Editing a minibinder against a thioesterase domain-containing protein

The binder covered a surface of beta strands and adjoining loops on a thioesterase domain-containing protein from Tremellomycetes, where aliphatic and aromatic side chains lay among polar and charged ones. It was an 81-residue minibinder that faced this surface with two helices. All structures and binding outcomes described here were computed, and none was measured.

Target sequence: MACLRFLDKCWQTTLAKGGHDRNVLSSLRLLEARPGYLRGVFKIGGKHLNNHNTIHGGVILSLTDTITSLSLSTHGISAPTGVSVNISTEFVRPGGIDGSDLIIVGRVEQLGRTLAYTRCEFYTPPAPPAPPPVQTTTTTDTSASTPDGAGAGEVGLGLGKLVAYGSQTKFMGGAKPILRFSKDGEDEIPLEEQK

Starting binder sequence: SQLEAQLRALIQWYRAFQKKDKADVRNMKAQIKEAKRQGDKAAKFLIAVLKLRLKFAPKPAKHILEHKLEDIQELRAAIAS

Here is the predicted structure of the unmutated complex.
């Protein structure tokens, strides 16, 4: 979990600065990270709602910025991860109400010396499985217990429906890795081994 | 019915998104063409940014449309049952 620990440190540093991310996005929790991949969950609260009482599109845009920027830190780049050049979000369906969760997957598509291109996807959580009866019978909601036959790693994400698709282009401006991680993100690898 | 109205709206959304996506690509290409005429340092930077965005533009469009197609198919199945 070395990659995730590094990302948690980056995120806590960002929150400690007390800016926009702390004021609006502090309920974001990071769940999984490996080079080029980040998964988090965001708890929607009353302060995040638009006039339809669903999550404000501006909050989703802010999460696009934060998640795709944090995704660059999966390659060992500490915050700040460059300067935003373009942030784009396509809204596909309503994102949820007060008390709902949003699952967010961040990915690095390309990381160059000068420019980086990242993306993210927002999903509703999957329907929860039916709770087991207390000490009596075993009744299982089979629709919730049977993922679409895919491999364990991908199927285990537990994703609902696509809410939004985001992307960001960043000017890297000398942002450099300070460490590196194994492919599964579990171990830190010294930079001298890359050369 | 309510389901049939939802299906019609979903199909309209799908078609509108395709048109928007094509228009967005055309607009980025037009911005590159204009930036080439300007030719200064800022224009060259914008060209590099837009080329990178165009390189990856098909992936989000495909992903979004695939999810919406699944929604349409689910609704058709529900109406047929």
């Amino acid at each position: 979990m070395a990659c995730l620990r590094f990302l948690d440190k980056c995120w806590q540093t960002t929150l400690a600065k007390g800016g926009h991310d702390r004021n609006v996005l502090s309920s974001l929790r990071l769940l999984e990270a490996r080079p080029g991949y980040l998964r988090g969950v965001f708890k929607i609260g009353g302060k995040h709602l638009n006039n339809h009482n669903t999550i404000h599109g501006g909050v989703i845009l802010s999460l696009t910025d934060t998640i795709t920027s944090l995704s660059l830190s999966t390659h060992g780049i500490s915050a700040p991860t460059g300067v935003s050049v373009n942030i784009s979000t396509e809204f596909v369906r309503p994102g949820g109400i007060d008390g709902s969760d949003l699952i967010i997957v961040g990915r690095v598509e390309q990381l160059g010396r000068t420019l980086a291109y990242t993306r993210c996807e927002f999903y509703t959580p999957p329907a929860p499985p039916a709770p087991p009866p207390v000490q009596t019978t075993t009744t299982t909601d089979t629709s919730a217990s049977t993922p679409d036959g895919a491999g364990a790693g991908e199927v285990g994400l537990g994703l609902g429906k696509l809410v939004a698709y985001g992307s960001q282009t960043k000017f890297m401006g000398g942002a450099k890795p300070i460490l590196r991680f194994s492919k599964d993100g579990e171990d830190e690898i010294p930079l001298e081994e890359q050369k | 019915s309510q389901l049939e109205a939802q299906l019609r709206a979903l199909i309209q959304w799908y078609r509108a998104f395709q048109k928007k996506d094509k228009a967005d690509v055309r607009n980025m290409k037009a911005q590159i063409k204009e930036a080439k005429r300007q030719g200064d340092k800022a224009a060259k930077f914008l060209i590099a940014v837009l080329k990178l965005r165009l390189k990856f533009a098909p992936k989000p469009a495909k992903h979004i449309l695939e999810h919406k197609l699944e929604d349409i198919q689910e609704l058709r199945a529900a109406i047929a049952s």

Each variant was made from the running best, initially the starting design, and compared with it. All edits were to the binder.

1. Carrying R53I+F56L, the binder was predicted to interact with the target far more weakly than the running best did. In helix 2, Arg53 had rested against target Asn86, and Phe56 against target Glu109, Gln110 and Tyr117. The variant could not be placed reliably, so its contacts were unknown. The smaller aliphatic side chains may have left this surface poorly covered, but the pair did not reveal each edit's share.

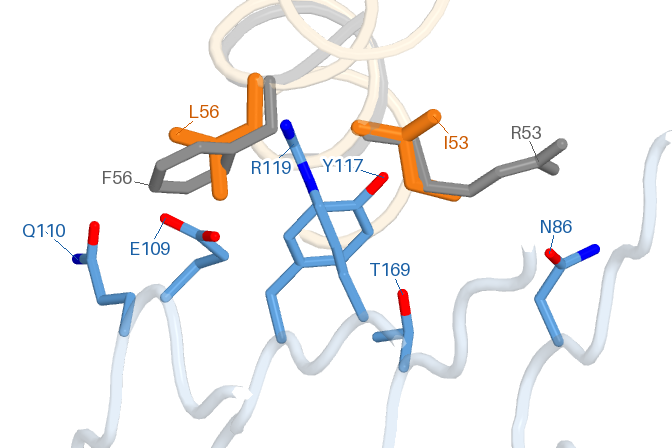
R53I+F56L near target Asn86, Glu109, Gln110 and Tyr117, with old side chains in gray, new ones in orange and target residues in blue. Each close-up shows one of several predicted models, with close polar atoms joined by dashes; some don't hold up in repeat predictions, and the text doesn't count them.

2. With K68E, the binder was expected to bind the target less avidly. Lys68 in helix 2 had lain against target Val92 and hydrogen-bonded to its backbone, despite the like charge of target Arg93 nearby. Glutamate might have paired with that arginine, but no dependable pose emerged. Its side chain cannot donate the backbone hydrogen bond, which may have contributed to the loss.

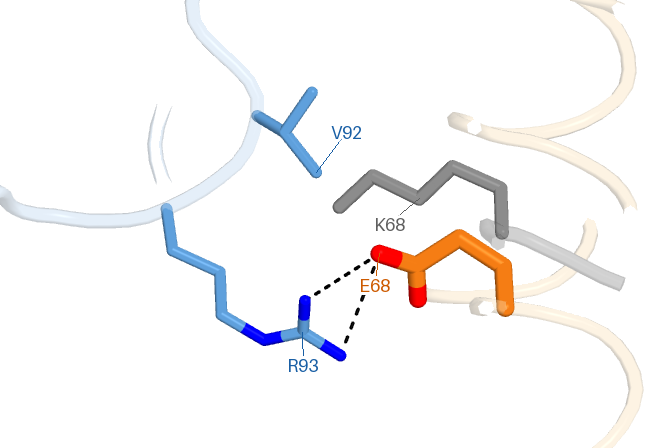
K68E beside target Val92 and Arg93.

3. Binding to the target was modelled for the D24A variant, and the result was a large loss relative to the running best. Asp24 in helix 1 had sat close to target Glu90, another negative charge. Alanine would ordinarily relieve such repulsion, yet the binder's position became uncertain. The contacts did not explain this outcome.

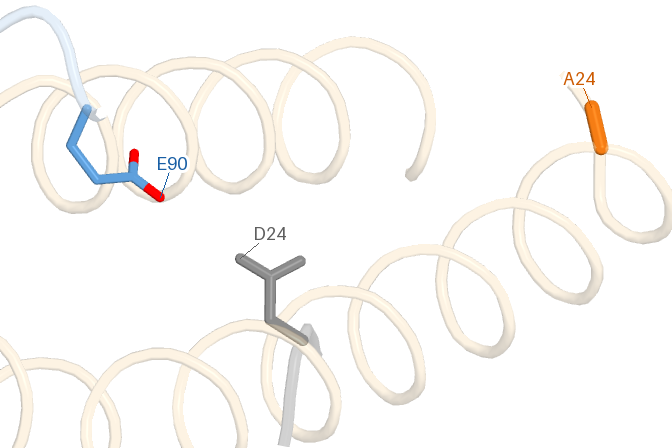
D24A near target Glu90, with the variant laid onto the earlier design's pose.

4. P60I+I64F left the predicted hold of the binder on the target far looser than that of the running best. Both original helix 2 residues had touched target Tyr165, and Ile64 had also met target Glu90 and Val92. No trustworthy placement was found for the variant. The bulkier pair may have crowded the tyrosine, although neither edit was tested alone.

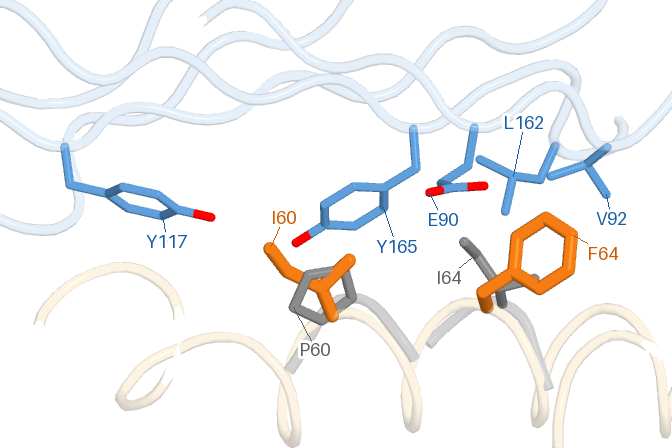
P60I+I64F near target Glu90, Val92 and Tyr165, with the variant laid onto the earlier design's pose.

5. The model said A48Q left the interface with the target about as strong as before. Ala48 in helix 2 had only grazed target Leu115, and glutamine brushed target Thr114 and Leu115 just as lightly. The position appeared to lie at the rim, where a longer polar side chain could fit without adding much. The edit was not kept.

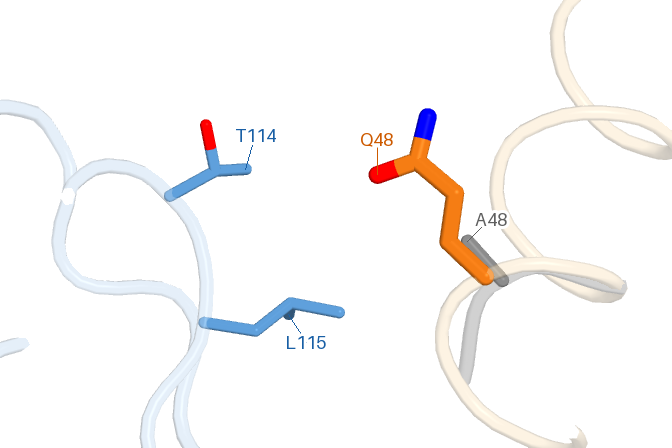
A48Q beside target Thr114 and Leu115.

6. Carrying F56W, the binder formed a modelled interaction that roughly matched that of the running best. Tryptophan retained the contacts with target Glu109, Gln110 and Tyr117 and added a hydrogen bond to Gln110. Elsewhere, binder Trp13 lost contact with target Val92, binder His63 parted from target Leu162, and binder Lys68 no longer approached target Arg93. The larger ring seemed to fit, with gains and losses perhaps cancelling, and Phe56 stayed.

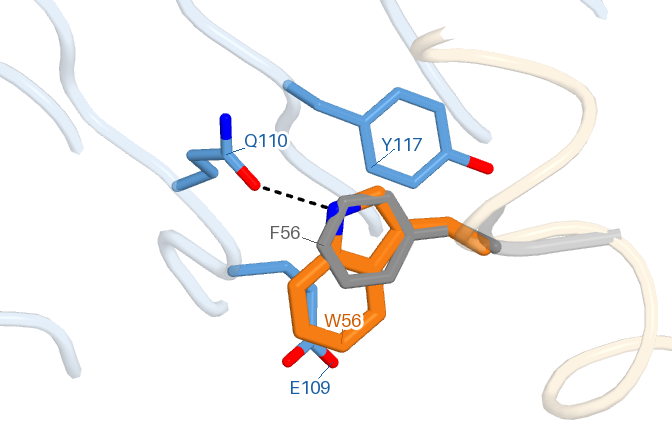
F56W with target Glu109, Gln110 and Tyr117.

7. With L52Q+F56Y, the binder was predicted to bind less avidly. Leu52 in helix 2 had nestled against target Gln110, Leu115 and Tyr117, one turn from binder Phe56. Both replacements added polar groups, which are costly to bury without hydrogen-bond partners. That was a plausible cause, but the variant had no reliable pose and the two edits could not be separated.

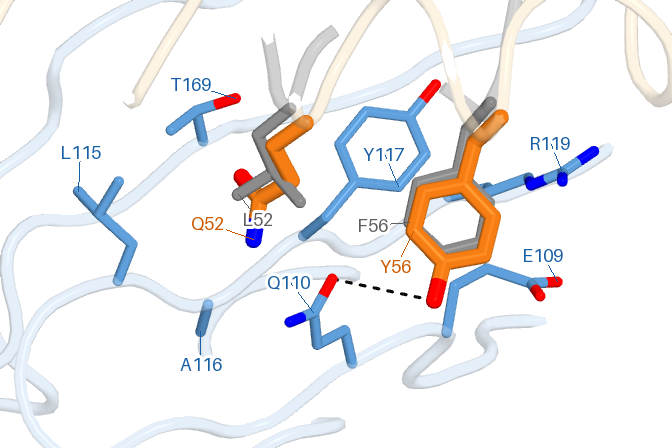
L52Q+F56Y amid target residues including Glu109, Gln110, Leu115 and Tyr117.

8. Binding was computed for the H63I variant, and the result was a large gain over the running best. His63 in helix 2 had contacted target Glu121, Leu162 and Tyr165 and hydrogen-bonded to target Tyr123. Isoleucine kept the Tyr165 contact, while binder Lys59 settled against its salt-bridge partner, target Glu109. A compact nonpolar side chain may have suited the tyrosine ring better, though the contacts alone did not explain so large a gain. H63I was carried forward.

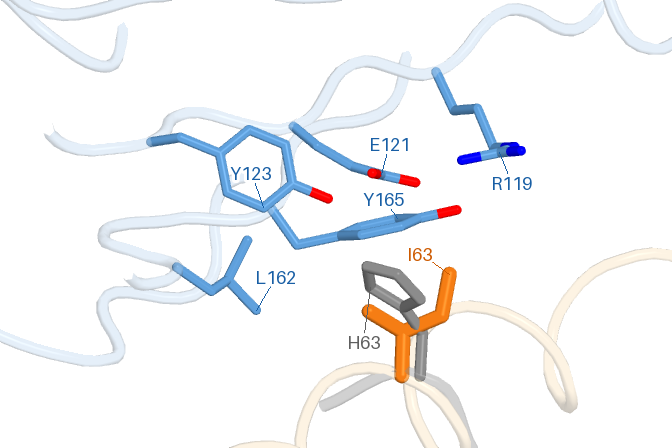
H63I with target Arg119, Glu121, Tyr123, Leu162 and Tyr165.

9. P60R left the binder's predicted hold on the target tighter than that of the running best. Pro60 had touched target Tyr165, and arginine preserved this contact while reaching target Glu90 to form a salt bridge. Binder Val49 also gained contact with target Thr169, and binder His67 with target Tyr123. The benefit could have come from the longer side chain, its charge, or the removal of a proline, which tends to distort helices. P60R joined H63I in the running best.

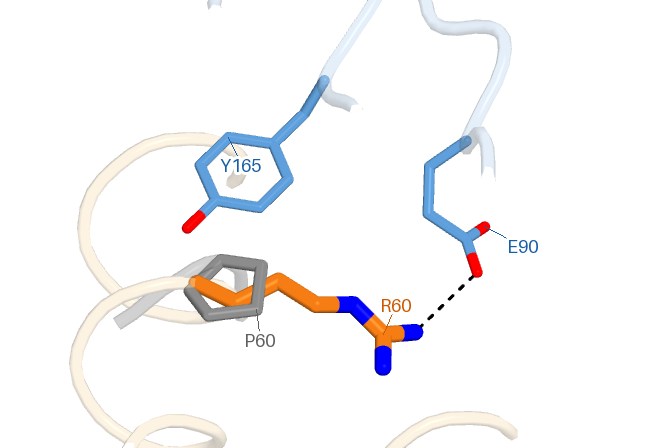
P60R beside target Glu90 and Tyr165.

10. The model said R60E greatly weakened the interface with the target. Glutamate still lay against target Tyr165, but the salt bridge to target Glu90 gave way to a pair of neighbouring negative charges. Binder Ile63 also lost a contact with target Glu121 that it had made in the running best. Repulsion from Glu90 was the likeliest cause, and Arg60 stayed.

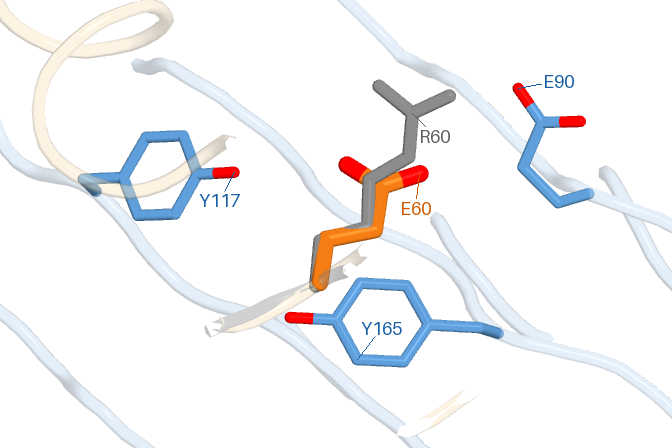
R60E with target Glu90, Tyr117 and Tyr165.

11. Carrying F56L, the binder formed a far weaker computed interaction than the running best. Leucine still reached target Glu109 and Tyr117 but no longer met target Gln110. Since tryptophan had been tolerated here, the site seemed to need the breadth of an aromatic ring as well as hydrophobicity. This also suggested that F56L had contributed to the loss in the first variant.

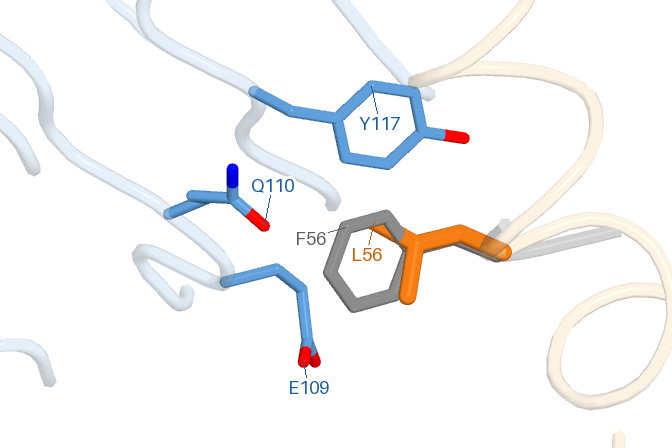
F56L beside target Glu109, Gln110 and Tyr117.

12. With R60Q, the binder was expected to bind the target much as before. Glutamine maintained the contact with target Tyr165 but gave up the salt bridge to target Glu90, so that bridge appeared dispensable. Arginine's earlier gain may therefore have owed more to replacing proline with a long, helix-friendly residue, and glutamate's loss more to introducing repulsion. Arg60 was retained.

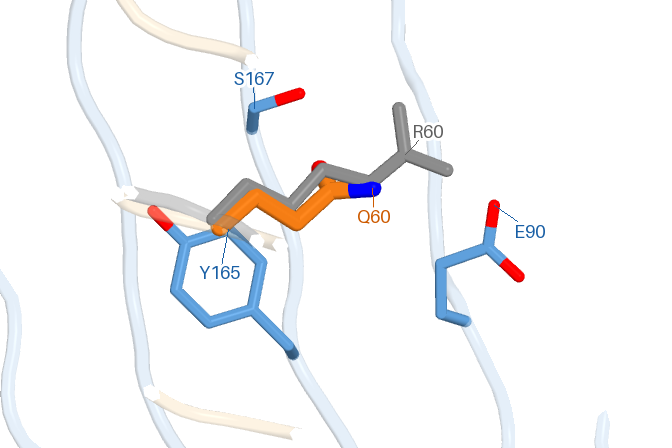
R60Q with target Glu90, Tyr165 and Ser167.

13. Binding was modelled for the L52Y variant, and the result was a loss relative to the running best. Tyrosine touched target Gln110, Leu115 and Tyr117, just as leucine had, so the contact partners offered no explanation. Its rigid ring or polar hydroxyl may have fitted less comfortably. A preference for leucine was also consistent with the earlier variant containing L52Q.

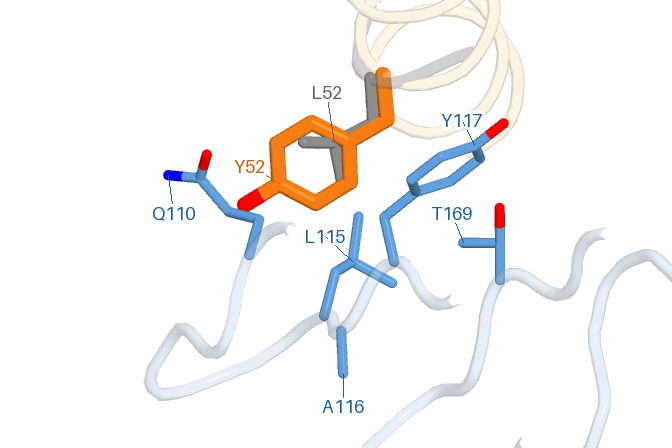
L52Y among target residues including Gln110, Leu115 and Tyr117.

14. I63L left the modelled hold on the target looser than that of the running best. Leucine kept isoleucine's contacts with target Glu121 and Tyr165 and added target Leu162. However, binder Val49 parted from target Thr169 and binder Ile64 from target Val92, while binder Lys59 moved away from the like charge of target Arg119. Moving the side chain's branch point may have shifted how the helix sat, suggesting that shape mattered here.

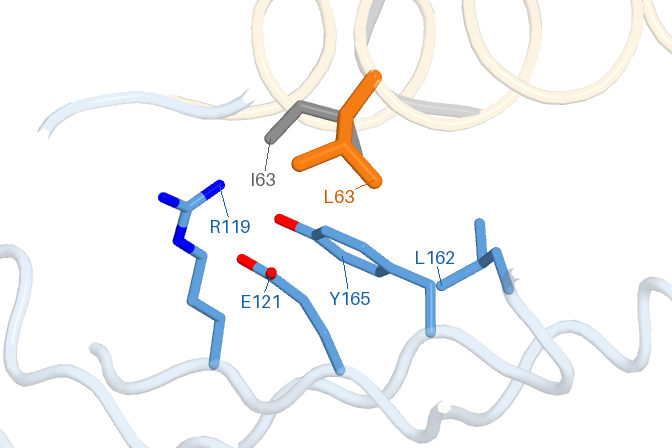
I63L near target Arg119, Glu121, Leu162 and Tyr165, with the old binder laid onto the new pose.

15. The model said F45W+E74K sharply weakened the interface. Phe45 in helix 2 had lain against target Val85, Leu115 and Phe171, and tryptophan lost the Leu115 contact. Far along the same helix, Glu74 had formed a salt bridge with target Lys161, whereas lysine found no lasting partner. Poorer nonpolar fit, the reversed charge or both could have been responsible.

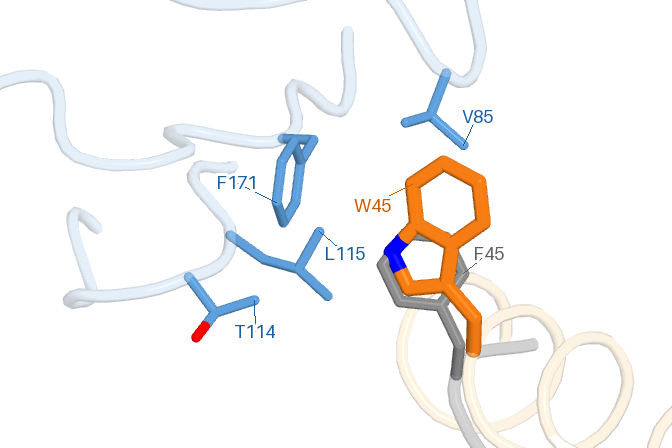
F45W with target Val85, Thr114, Leu115 and Phe171.

16. Carrying L10N+D24R, the binder formed a stronger predicted interaction than the running best. In helix 1, neither Leu10 nor Asn10 touched the target consistently. Arg24 had no persistent partner either, but it removed the negative charge near target Glu90. Binder Ile64 lost its contact with target Val92. Relief of repulsion was not a sufficient explanation, because D24A had removed the same charge from the starting design and fared much worse. Neither edit could be credited alone, and both were carried forward.

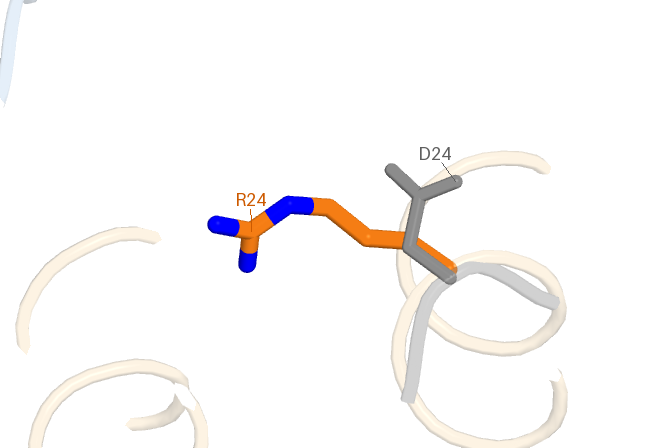
D24R, with no target residue close enough to be drawn.

17. With E74D, the binder was predicted to bind the target about as avidly as before. Aspartate preserved the salt bridge to target Lys161 despite its shorter reach. The flexible lysine could presumably accommodate either acid, so side-chain length seemed to matter little here. Glu74 was retained.

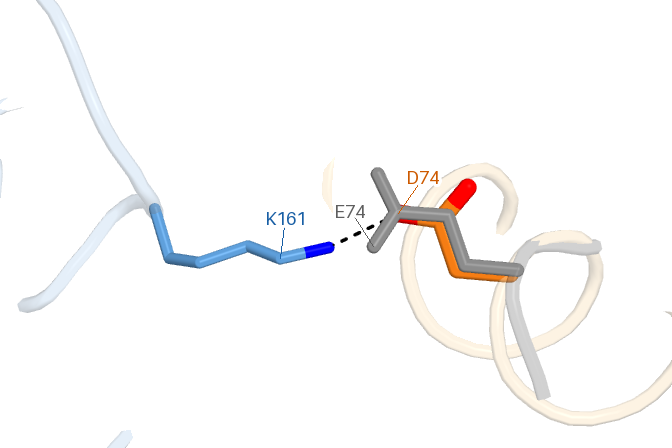
E74D beside target Lys161.

The overall best was variant 16, which carried L10N+D24R+P60R+H63I relative to the starting design. It was predicted to bind far better than the start, and its interface was modelled with confidence.

Final binder sequence: SQLEAQLRANIQWYRAFQKKDKARVRNMKAQIKEAKRQGDKAAKFLIAVLKLRLKFAPKRAKIILEHKLEDIQELRAAIAS

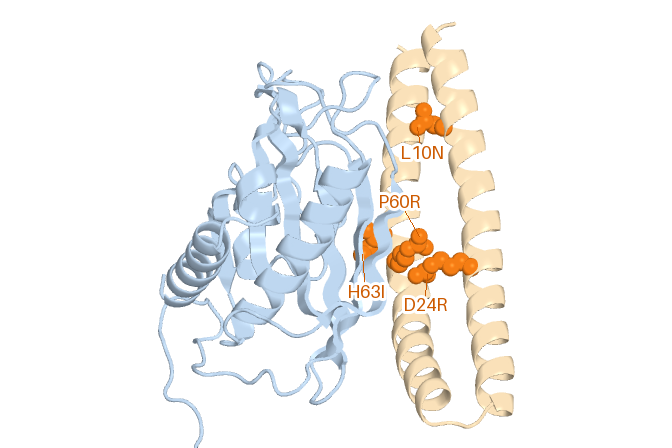
The whole final complex, with the target in pale blue, the binder in pale orange and the side chains that differ from the start as orange spheres.

Against this target, the predictions favored a binder whose helix 2 laid nonpolar side chains across the strands. Binder Phe45 and Val49 covered target Val85 and Leu115, while binder Leu52 and Phe56 covered the area around target Gln110 and Tyr117. Position 52 did better with leucine than with tyrosine. Position 56 called for an aromatic ring, either phenylalanine or tryptophan, and leucine was one to avoid there.

Around target Tyr165, the predictions favored isoleucine at binder position 63 over histidine or leucine. At position 60 they favored arginine or glutamine over proline, and strongly disfavored glutamate beside target Glu90. Charged partners bordered this core: binder Lys20 paired with target Glu90, binder Asp71 with target Arg93 and Lys161, and either acid at binder position 74 with Lys161. Positions 20, 49 and 71 were never edited, so their roles were inferred from contacts alone.

The predictions also argued against K68E and D24A, although each removed a pairing of like charges. R53I+F56L, P60I+I64F, L52Q+F56Y and F45W+E74K were disfavored as pairs, with only F56L also tested alone. In helix 1 the predictions favored Asn10 and Arg24 together, for reasons the contacts left unresolved.